# A helical minibinder for Pantoea BetI

The target was the transcriptional regulator BetI from Pantoea, possibly a single domain of it: MKESAEALRTKILDAAIVLFIEKGIEKVTTRELTESVGISRSHIYHYFSNWQTLCLAALERFMHVDLENFADSLNLLTPRQRLLTLFESHLPSAPDATWQLYASFWQMAAHHEAYAALAEQMTAAWQAAGGGDNS

The starting binder had 72 residues: SEKEEEIVEKGIERIKEFMSLLMTANLKYLKKIRKTKDPEEIKKLEKGLEKFMEEIREKSRELVKEVEEELD

In silico complex, binder last:
């Protein structure tokens, strides 16, 4: 089955997020990403106008998925299973990787307008969700 | 058990609160840093932000440990 353009775009972003968590966003190169996904640099830049645009899209996807993991009421998981999943993604045996990416993001947002705009978006989204379990 | 479910649900809520606090505090710091042109004041703000983030992260890990001990 041929992979859709949207599915490939998402695959690129997810691979970038993995590398960003492993090495720090500043240390990841286009070559490492192309090798990880198994596609050409020109193929990546078919979806993203430049490296900064790719990084912004990857961070945006990462933070939205992270928020959805908290706000999403999946019937597949009990509250206990959800908490354990969130521990593994945020506070597990390797919690520094996820927090390192957030820390890197905020540092970039302090110095780059495009990341600052995303920070405003995501802060508003978390504030809307951060009222907790309102029954 | 009902007690276990209450402990887990409070833990999830606490993590959400920590994320909201982190995002809000970081937004306040980055806005101050972007308005400031003095390099020494920027360094001070960046150090303050780093310390705040580590404190919240440490409190989050303590919460996880507390929840795990209560569930045992």
């Amino acid at each position: 089955m041929k992979e859709s353009a949207e599915a490939l775009r998402t695959k690129i972003l997810d691979a970038a997020i993995v590398l960003f968590i492993e090495k720090g966003i500043e240390k990841v190169t286009t070559r490492e990403l192309t090798e990880s996904v198994g596609i050409s640099r020109s193929h990546i830049y078919h979806y993203f106008s430049n490296w900064q645009t790719l990084c912004l899209a990857a961070l945006e996807r990462f933070m939205h998925v992270d928020l959805e993991n908290f706000a999403d009421s999946l019937n597949l998981l009990t509250p206990r299973q959800r908490l354990l999943t969130l521990f593994e993604s945020h506070l597990p045996s390797a919690p520094d990787a996820t927090w390192q990416l957030y820390a890197s993001f905020w540092q970039m947002a302090a110095h780059h307008e495009a990341y600052a705009a995303l920070a405003e978006q995501m802060t508003a989204a978390w504030q809307a969700a951060g009222g907790g379990d309102n029954s | 058990s009902e007690k276990e479910e209450e402990i887990v649900e409070k833990g999830i809520e606490r993590i959400k609160e920590f994320m909201s606090l982190l995002m809000t505090a970081n937004l306040k710091y980055l806005k101050k840093i972007r308005k400031t042109k003095d390099p020494e004041e920027i360094k001070k703000l960046e150090k303050g932000l780093e310390k705040f983030m580590e404190e919240i992260r440490e409190k989050s890990r303590e919460l996880v440990k507390e929840v795990e001990e209560e569930l045992d």

The site was largely helical and rich in hydrophobic side chains. Binder helix 1 ran from the target's Pro79 and Leu83, past Phe70 and Trp126, to Trp106 and Ala110. Helix 2 lay alongside, meeting the target's Trp99, Leu91 and Phe87. Every structure and outcome here was computed, and none was measured in an assay.

Each variant was built on the running best and compared with it. Substituted residues belong to the binder, and the residues they touch belong to the target.

## Around the target's Trp106

The first substitution was Leu30→Val, where leucine rested against Ala109 and Ala110. It was predicted to stabilize the complex greatly and became the running best. Valine kept both alanines and also reached Trp106. On binder helix 2, Leu49 gained Trp106 and the Glu46 backbone formed a hydrogen bond to Gln107. The shorter side chain probably let both helices settle closer to the target.

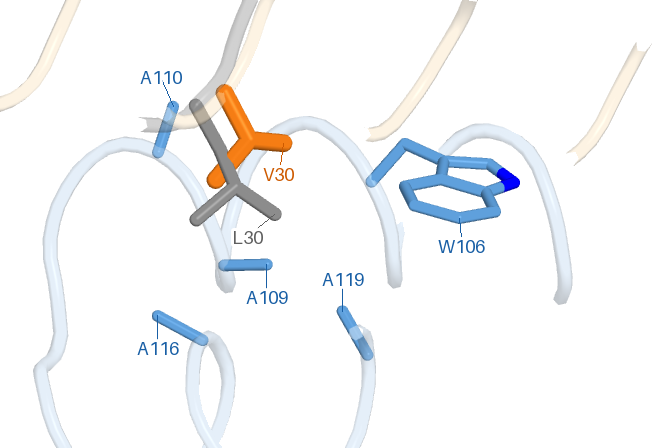
Leu30→Val near Trp106, Ala109 and Ala110, with the old side chain gray, the new one orange and target residues blue. Each close-up shows one of several predicted models, with close polar atoms joined by dashes; the text counts only contacts that most of the models share.

Next came Arg34→Lys with Arg57→Glu. Arg34 had lain against Ala110, Glu113 and Ala116, and Arg57 against Pro92, Pro95 and Trp99. The variant ranked worse. Lys34 made a salt bridge to Glu113 but gave up the packing, while Glu57 kept only Trp99. Lost packing at either position could have been responsible.

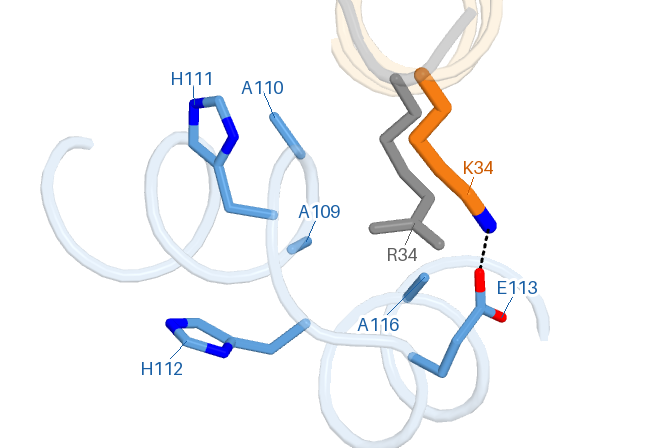
Arg34→Lys beside the target's Ala110, Glu113 and Ala116.

Met53→Ile altered a residue packed against Trp99, Ala103 and Trp106, and the accompanying Glu68→Ala one that grazed Phe87. Together they were expected to hurt. Ile53 only brushed Trp99 and Ala103, Ala68 made no lasting contact, and binder Leu49 left Trp106. Isoleucine's branch near the backbone may have fitted poorly, though the substitutions were not separated.

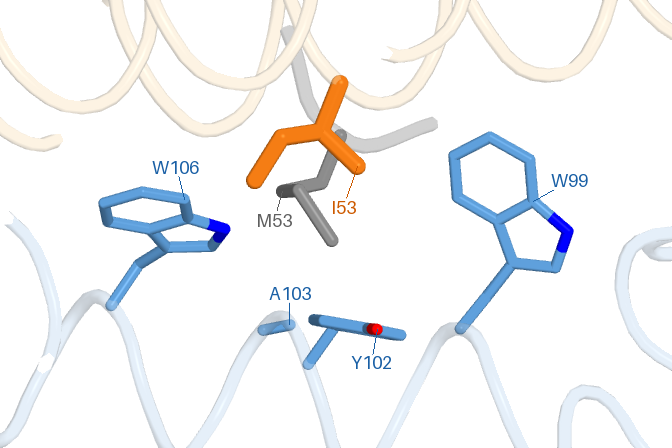
Met53→Ile with the target's Trp99, Tyr102, Ala103 and Trp106.

Met23→Leu was paired with Ile33→Trp. Met23 sat among Trp106, Met122, Thr123 and Trp126, and Ile33 touched Ala110. This variant ranked far worse. Leu23 no longer reached Met122, and Trp33 added His111 while binder Glu46 lost its hydrogen bonds to Gln107 and His111. Leucine may have underfilled the pocket, or tryptophan may have crowded its neighbours.

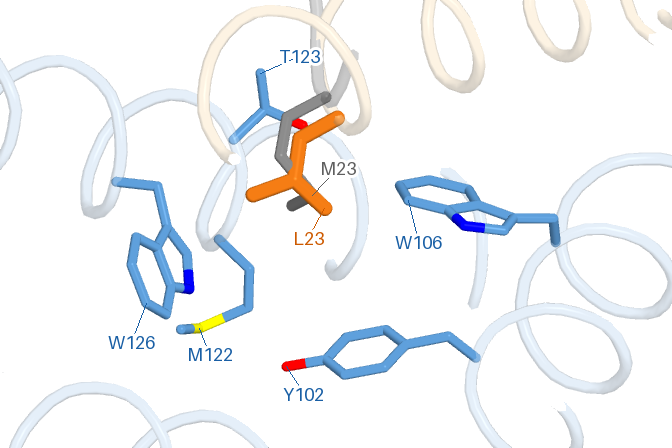
Met23→Leu amid the target's Trp106, Met122, Thr123 and Trp126.

## Along helix 1 and across to Phe87

Glu4→Gly replaced a residue that formed a salt bridge with Arg80. The ranking hardly moved. Glycine made no stable contact, suggesting that this ion pair at the end of the helix contributed little.

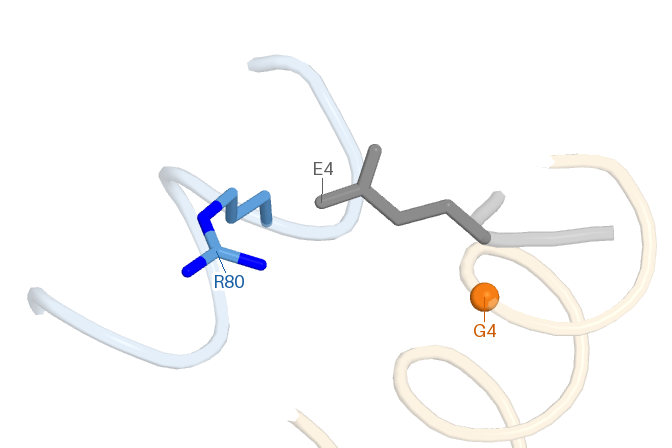
Glu4→Gly opposite the target's Arg80.

Lys16→Phe came with Glu46→Asp. Lys16 touched Phe70 and Gly130, while Glu46 hydrogen-bonded to Gln107 and His111. The pair was expected neither to help nor to hurt. Phe16 spread onto Trp126 and Ala129, and Asp46 kept both bonds and packed against His111. The added contact brought no evident net benefit.

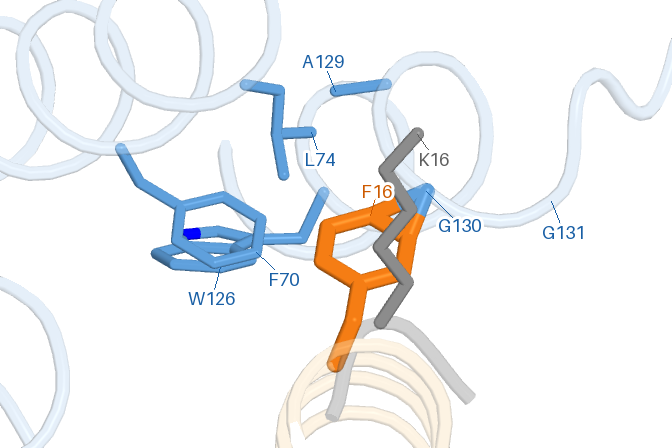
Lys16→Phe near the target's Phe70, Trp126, Ala129 and Gly130.

Met23→Gln revisited the pocket between Trp106, Met122, Thr123 and Trp126, together with Leu27→Val, where leucine covered Ala119, Glu120 and Thr123. The combination was predicted to destabilize the complex severely. Gln23 hydrogen-bonded to Thr123 but lost Trp106 and Met122, and Val27 traded Ala119 and Glu120 for Trp106. A polar amide was probably a poor replacement for methionine, although the shortening at 27 could also have mattered.

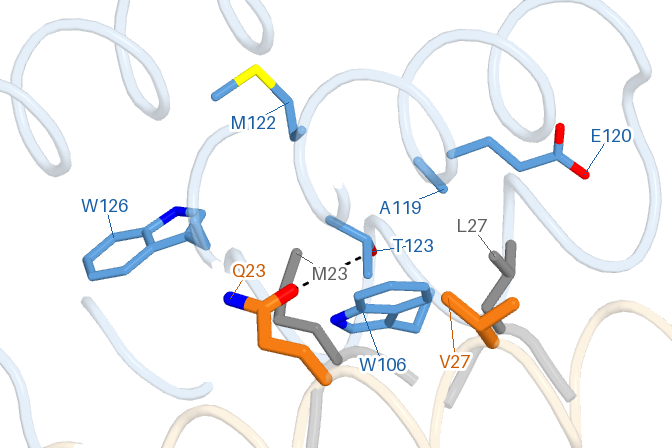
Met23→Gln and Leu27→Val with the target's Trp106, Ala119, Glu120, Met122, Thr123 and Trp126.

Lys16→Glu reversed the charge on the residue lying against Phe70 and Gly130. It ranked about level with the running best. Glutamate touched the same residues, so the sign of the charge seemed unimportant here.

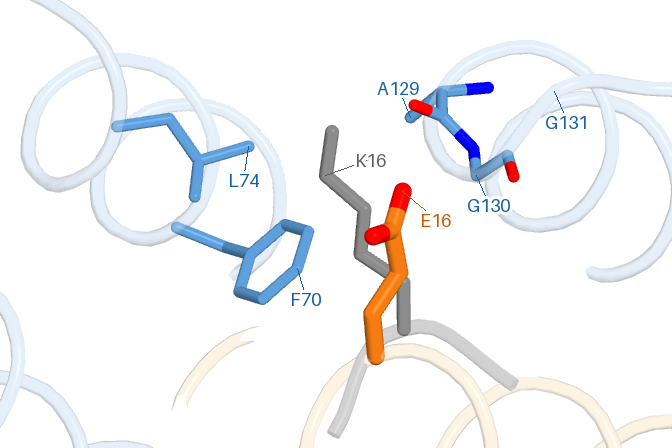
Lys16→Glu beside the target's Phe70 and Gly130.

On helix 2, Val64→Thr put a hydroxyl into a side chain that leaned on Phe87. Predicted stability was essentially unchanged. Threonine, close to valine in shape, kept that contact, and the position apparently tolerated some polarity.

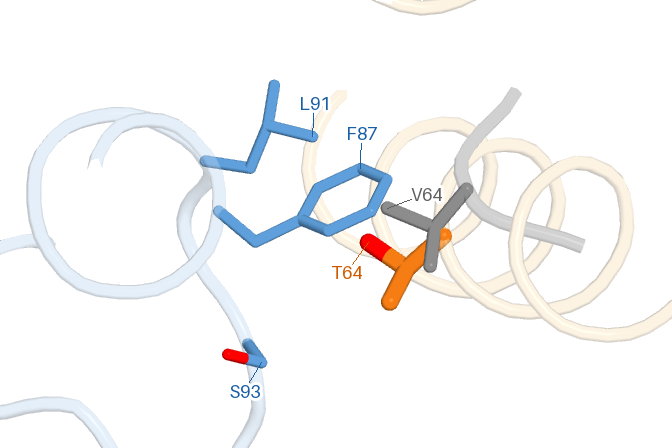
Val64→Thr next to the target's Phe87, Leu91 and Ser93.

Glu4→Leu and Lys16→Val were tried together, replacing the partner of Arg80 and the neighbour of Phe70 and Gly130. The variant ranked much the same. Leu4 found no regular partner and Val16 retained lysine's contacts, again suggesting that neither position was demanding.

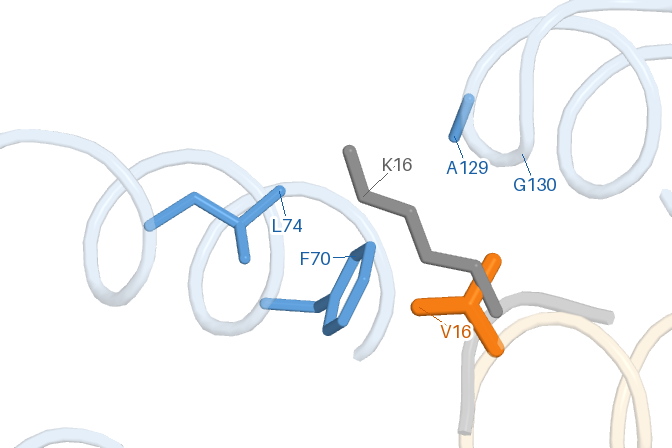
Lys16→Val near the target's Phe70 and Gly130.

Thr24→Val changed a hydrogen-bond partner of Gln127, and Lys31→Glu a residue packed against Glu120. No real effect on the complex was predicted. Val24 still lay against Gln127, while Glu31 brought a like charge close to Glu120. Both positions may have been exposed enough for water to soften these changes.

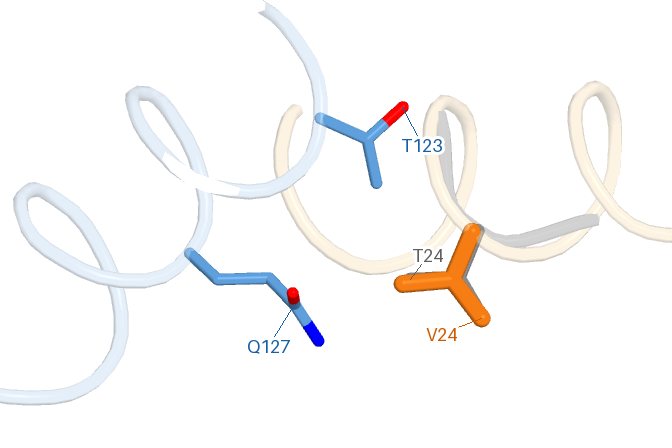
Thr24→Val with the target's Thr123 and Gln127.

Val64→Gln was combined with Val67→Ile. Both valines touched Phe87, and Val67 also met Leu83. The pair was expected to help and was carried forward as the running best. Both new residues packed on Phe87, though Ile67 lost Leu83, and binder Arg57 gained a salt bridge to Asp96. Larger side chains may have covered Phe87 better, but the contacts did not clearly explain the gain or assign it to either substitution.

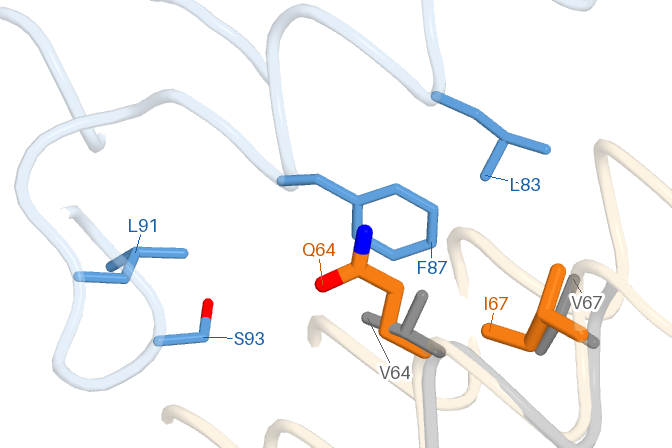
Val67→Ile and Val64→Gln around the target's Leu83, Phe87, Leu91 and Ser93.

## From Ala110 to the Pro92 loop

Ile33→Met, at the contact with Ala110, was joined by Arg34→Lys, where arginine spanned Ala110, Glu113 and Ala116. The variant ranked far worse. Met33 kept Ala110, Lys34 again had only its salt bridge to Glu113, and binder Glu46 lost its bond to Gln107. Both variants with Lys34 had now fared poorly, which suggested that arginine's packing mattered, though this substitution was never tested alone.

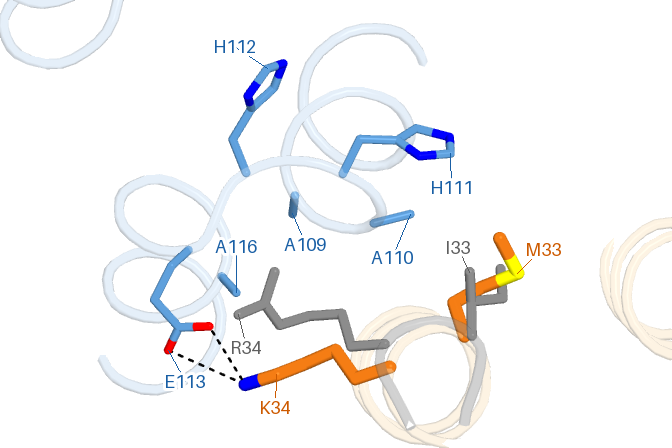
Arg34→Lys and Ile33→Met near the target's Ala110, Glu113 and Ala116.

Asn26→Ile and Val30→Phe changed neighbours of Trp106, with Val30 also touching Ala109 and Ala110. They were expected to hurt badly. Ile26 stayed on Trp106 and Phe30 extended to Ala116 and Glu120, but binder Met23 lost Met122, and binder Ile15 and Lys16 lost Phe70. The ring may have wedged helix 1 away, consistent with valine outperforming leucine, although a role for Ile26 could not be excluded.

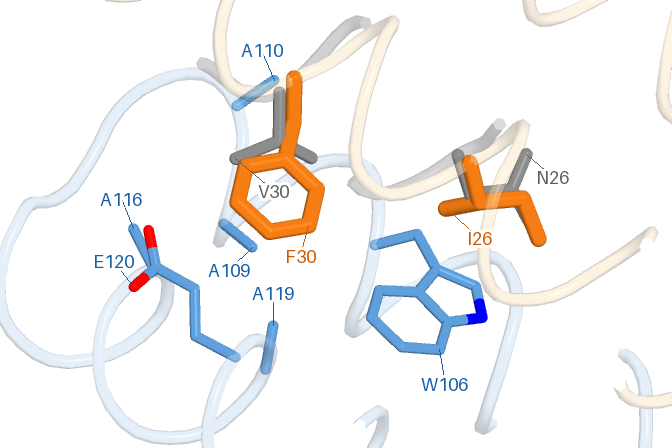
Val30→Phe and Asn26→Ile with the target's Trp106, Ala109, Ala110, Ala116 and Glu120.

Ile33→Val trimmed the residue on Ala110, while Met53→Leu replaced one that now touched Trp99, Tyr102, Ala103 and Trp106. This left the ranking about where it was. Val33 kept Ala110, but Leu53 held only Trp99, and binder Glu46 lost both hydrogen bonds. The contacts did not explain this tolerance, and reduced packing at 53 alone seemed insufficient to account for the earlier Ile53 result.

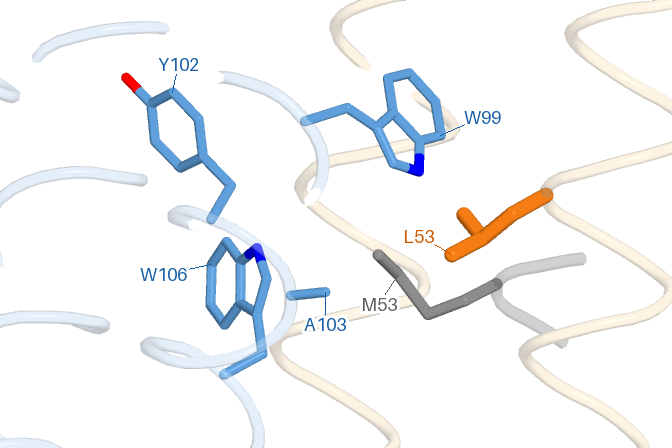
Met53→Leu facing the target's Trp99, Tyr102, Ala103 and Trp106.

Asn26→Glu, on its own, changed a residue resting on Trp106. It was predicted to destabilize the complex. Glutamate kept the packing and even added a hydrogen bond to Trp106, but partly burying a charge against the ring may have cost more than the bond returned.

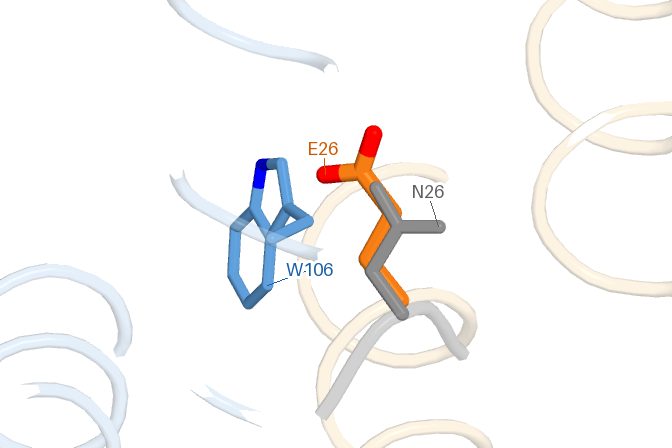
Asn26→Glu against the target's Trp106.

Arg57→Ile came with Glu66→Lys. Arg57 hydrogen-bonded to the backbone of Pro92 and Ala94, packed against Asp96 and Trp99, and formed a salt bridge with Asp96; Glu66 had no persistent target contact. The variant ranked better and became the running best. Ile57 nestled against Pro92, Ser93, Ala94, Pro95 and Trp99, while Lys66 remained clear of the target. Nonpolar packing on this proline-rich loop was the likelier cause, though an indirect effect of Lys66 was possible.

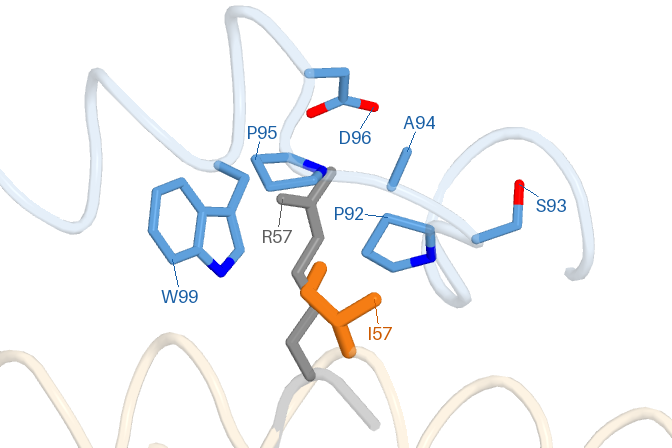
Arg57→Ile beside the target's loop from Pro92 to Asp96 and its Trp99.

## The assembled interface

The best design overall carried Leu30→Val, Val64→Gln, Val67→Ile, Arg57→Ile and Glu66→Lys. It ranked far better than the start, and its interface was predicted with confidence.

Its sequence was: SEKEEEIVEKGIERIKEFMSLLMTANLKYVKKIRKTKDPEEIKKLEKGLEKFMEEIIEKSRELQKKIEEELD

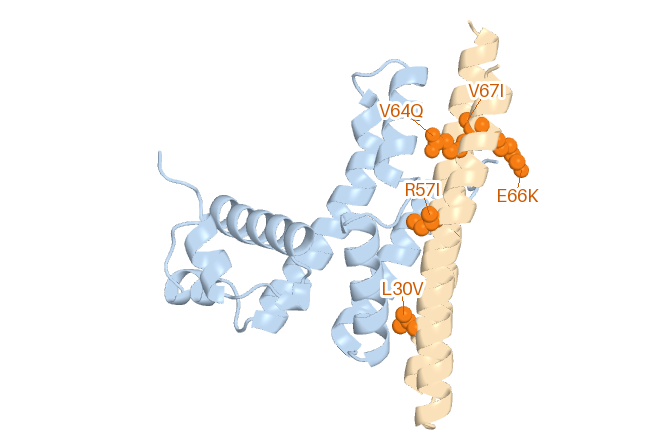
The final complex, with the target pale blue, the binder pale orange and side chains that differ from the start as orange spheres.

The predictions favored close, mostly nonpolar packing around the target's Trp106. The clearest preference was for a compact valine at binder position 30, against Trp106, Ala109 and Ala110. Nearby, they favored retaining Met23 in the Met122 and Trp126 pocket, Leu27 over Ala119 and Thr123, and Arg34 across Ala110 to Ala116, although that evidence came from paired substitutions. Neutral Asn26 was preferred to glutamate.

On binder helix 2, the favored combinations placed isoleucine at 57 against the Pro92 loop and Trp99, and Gln64 with Ile67 over Phe87. Methionine or leucine appeared acceptable at 53. Binder positions 4, 16, 24 and 31 tolerated the changes tried, without predicted gain.

The predictions argued against bulk at 30, a negative charge at 26 and, less certainly, long or bulky replacements at 33, isoleucine at 53 and lysine at 34. A new hydrogen bond or salt bridge was no assurance of tighter predicted binding, especially when packing was lost with it.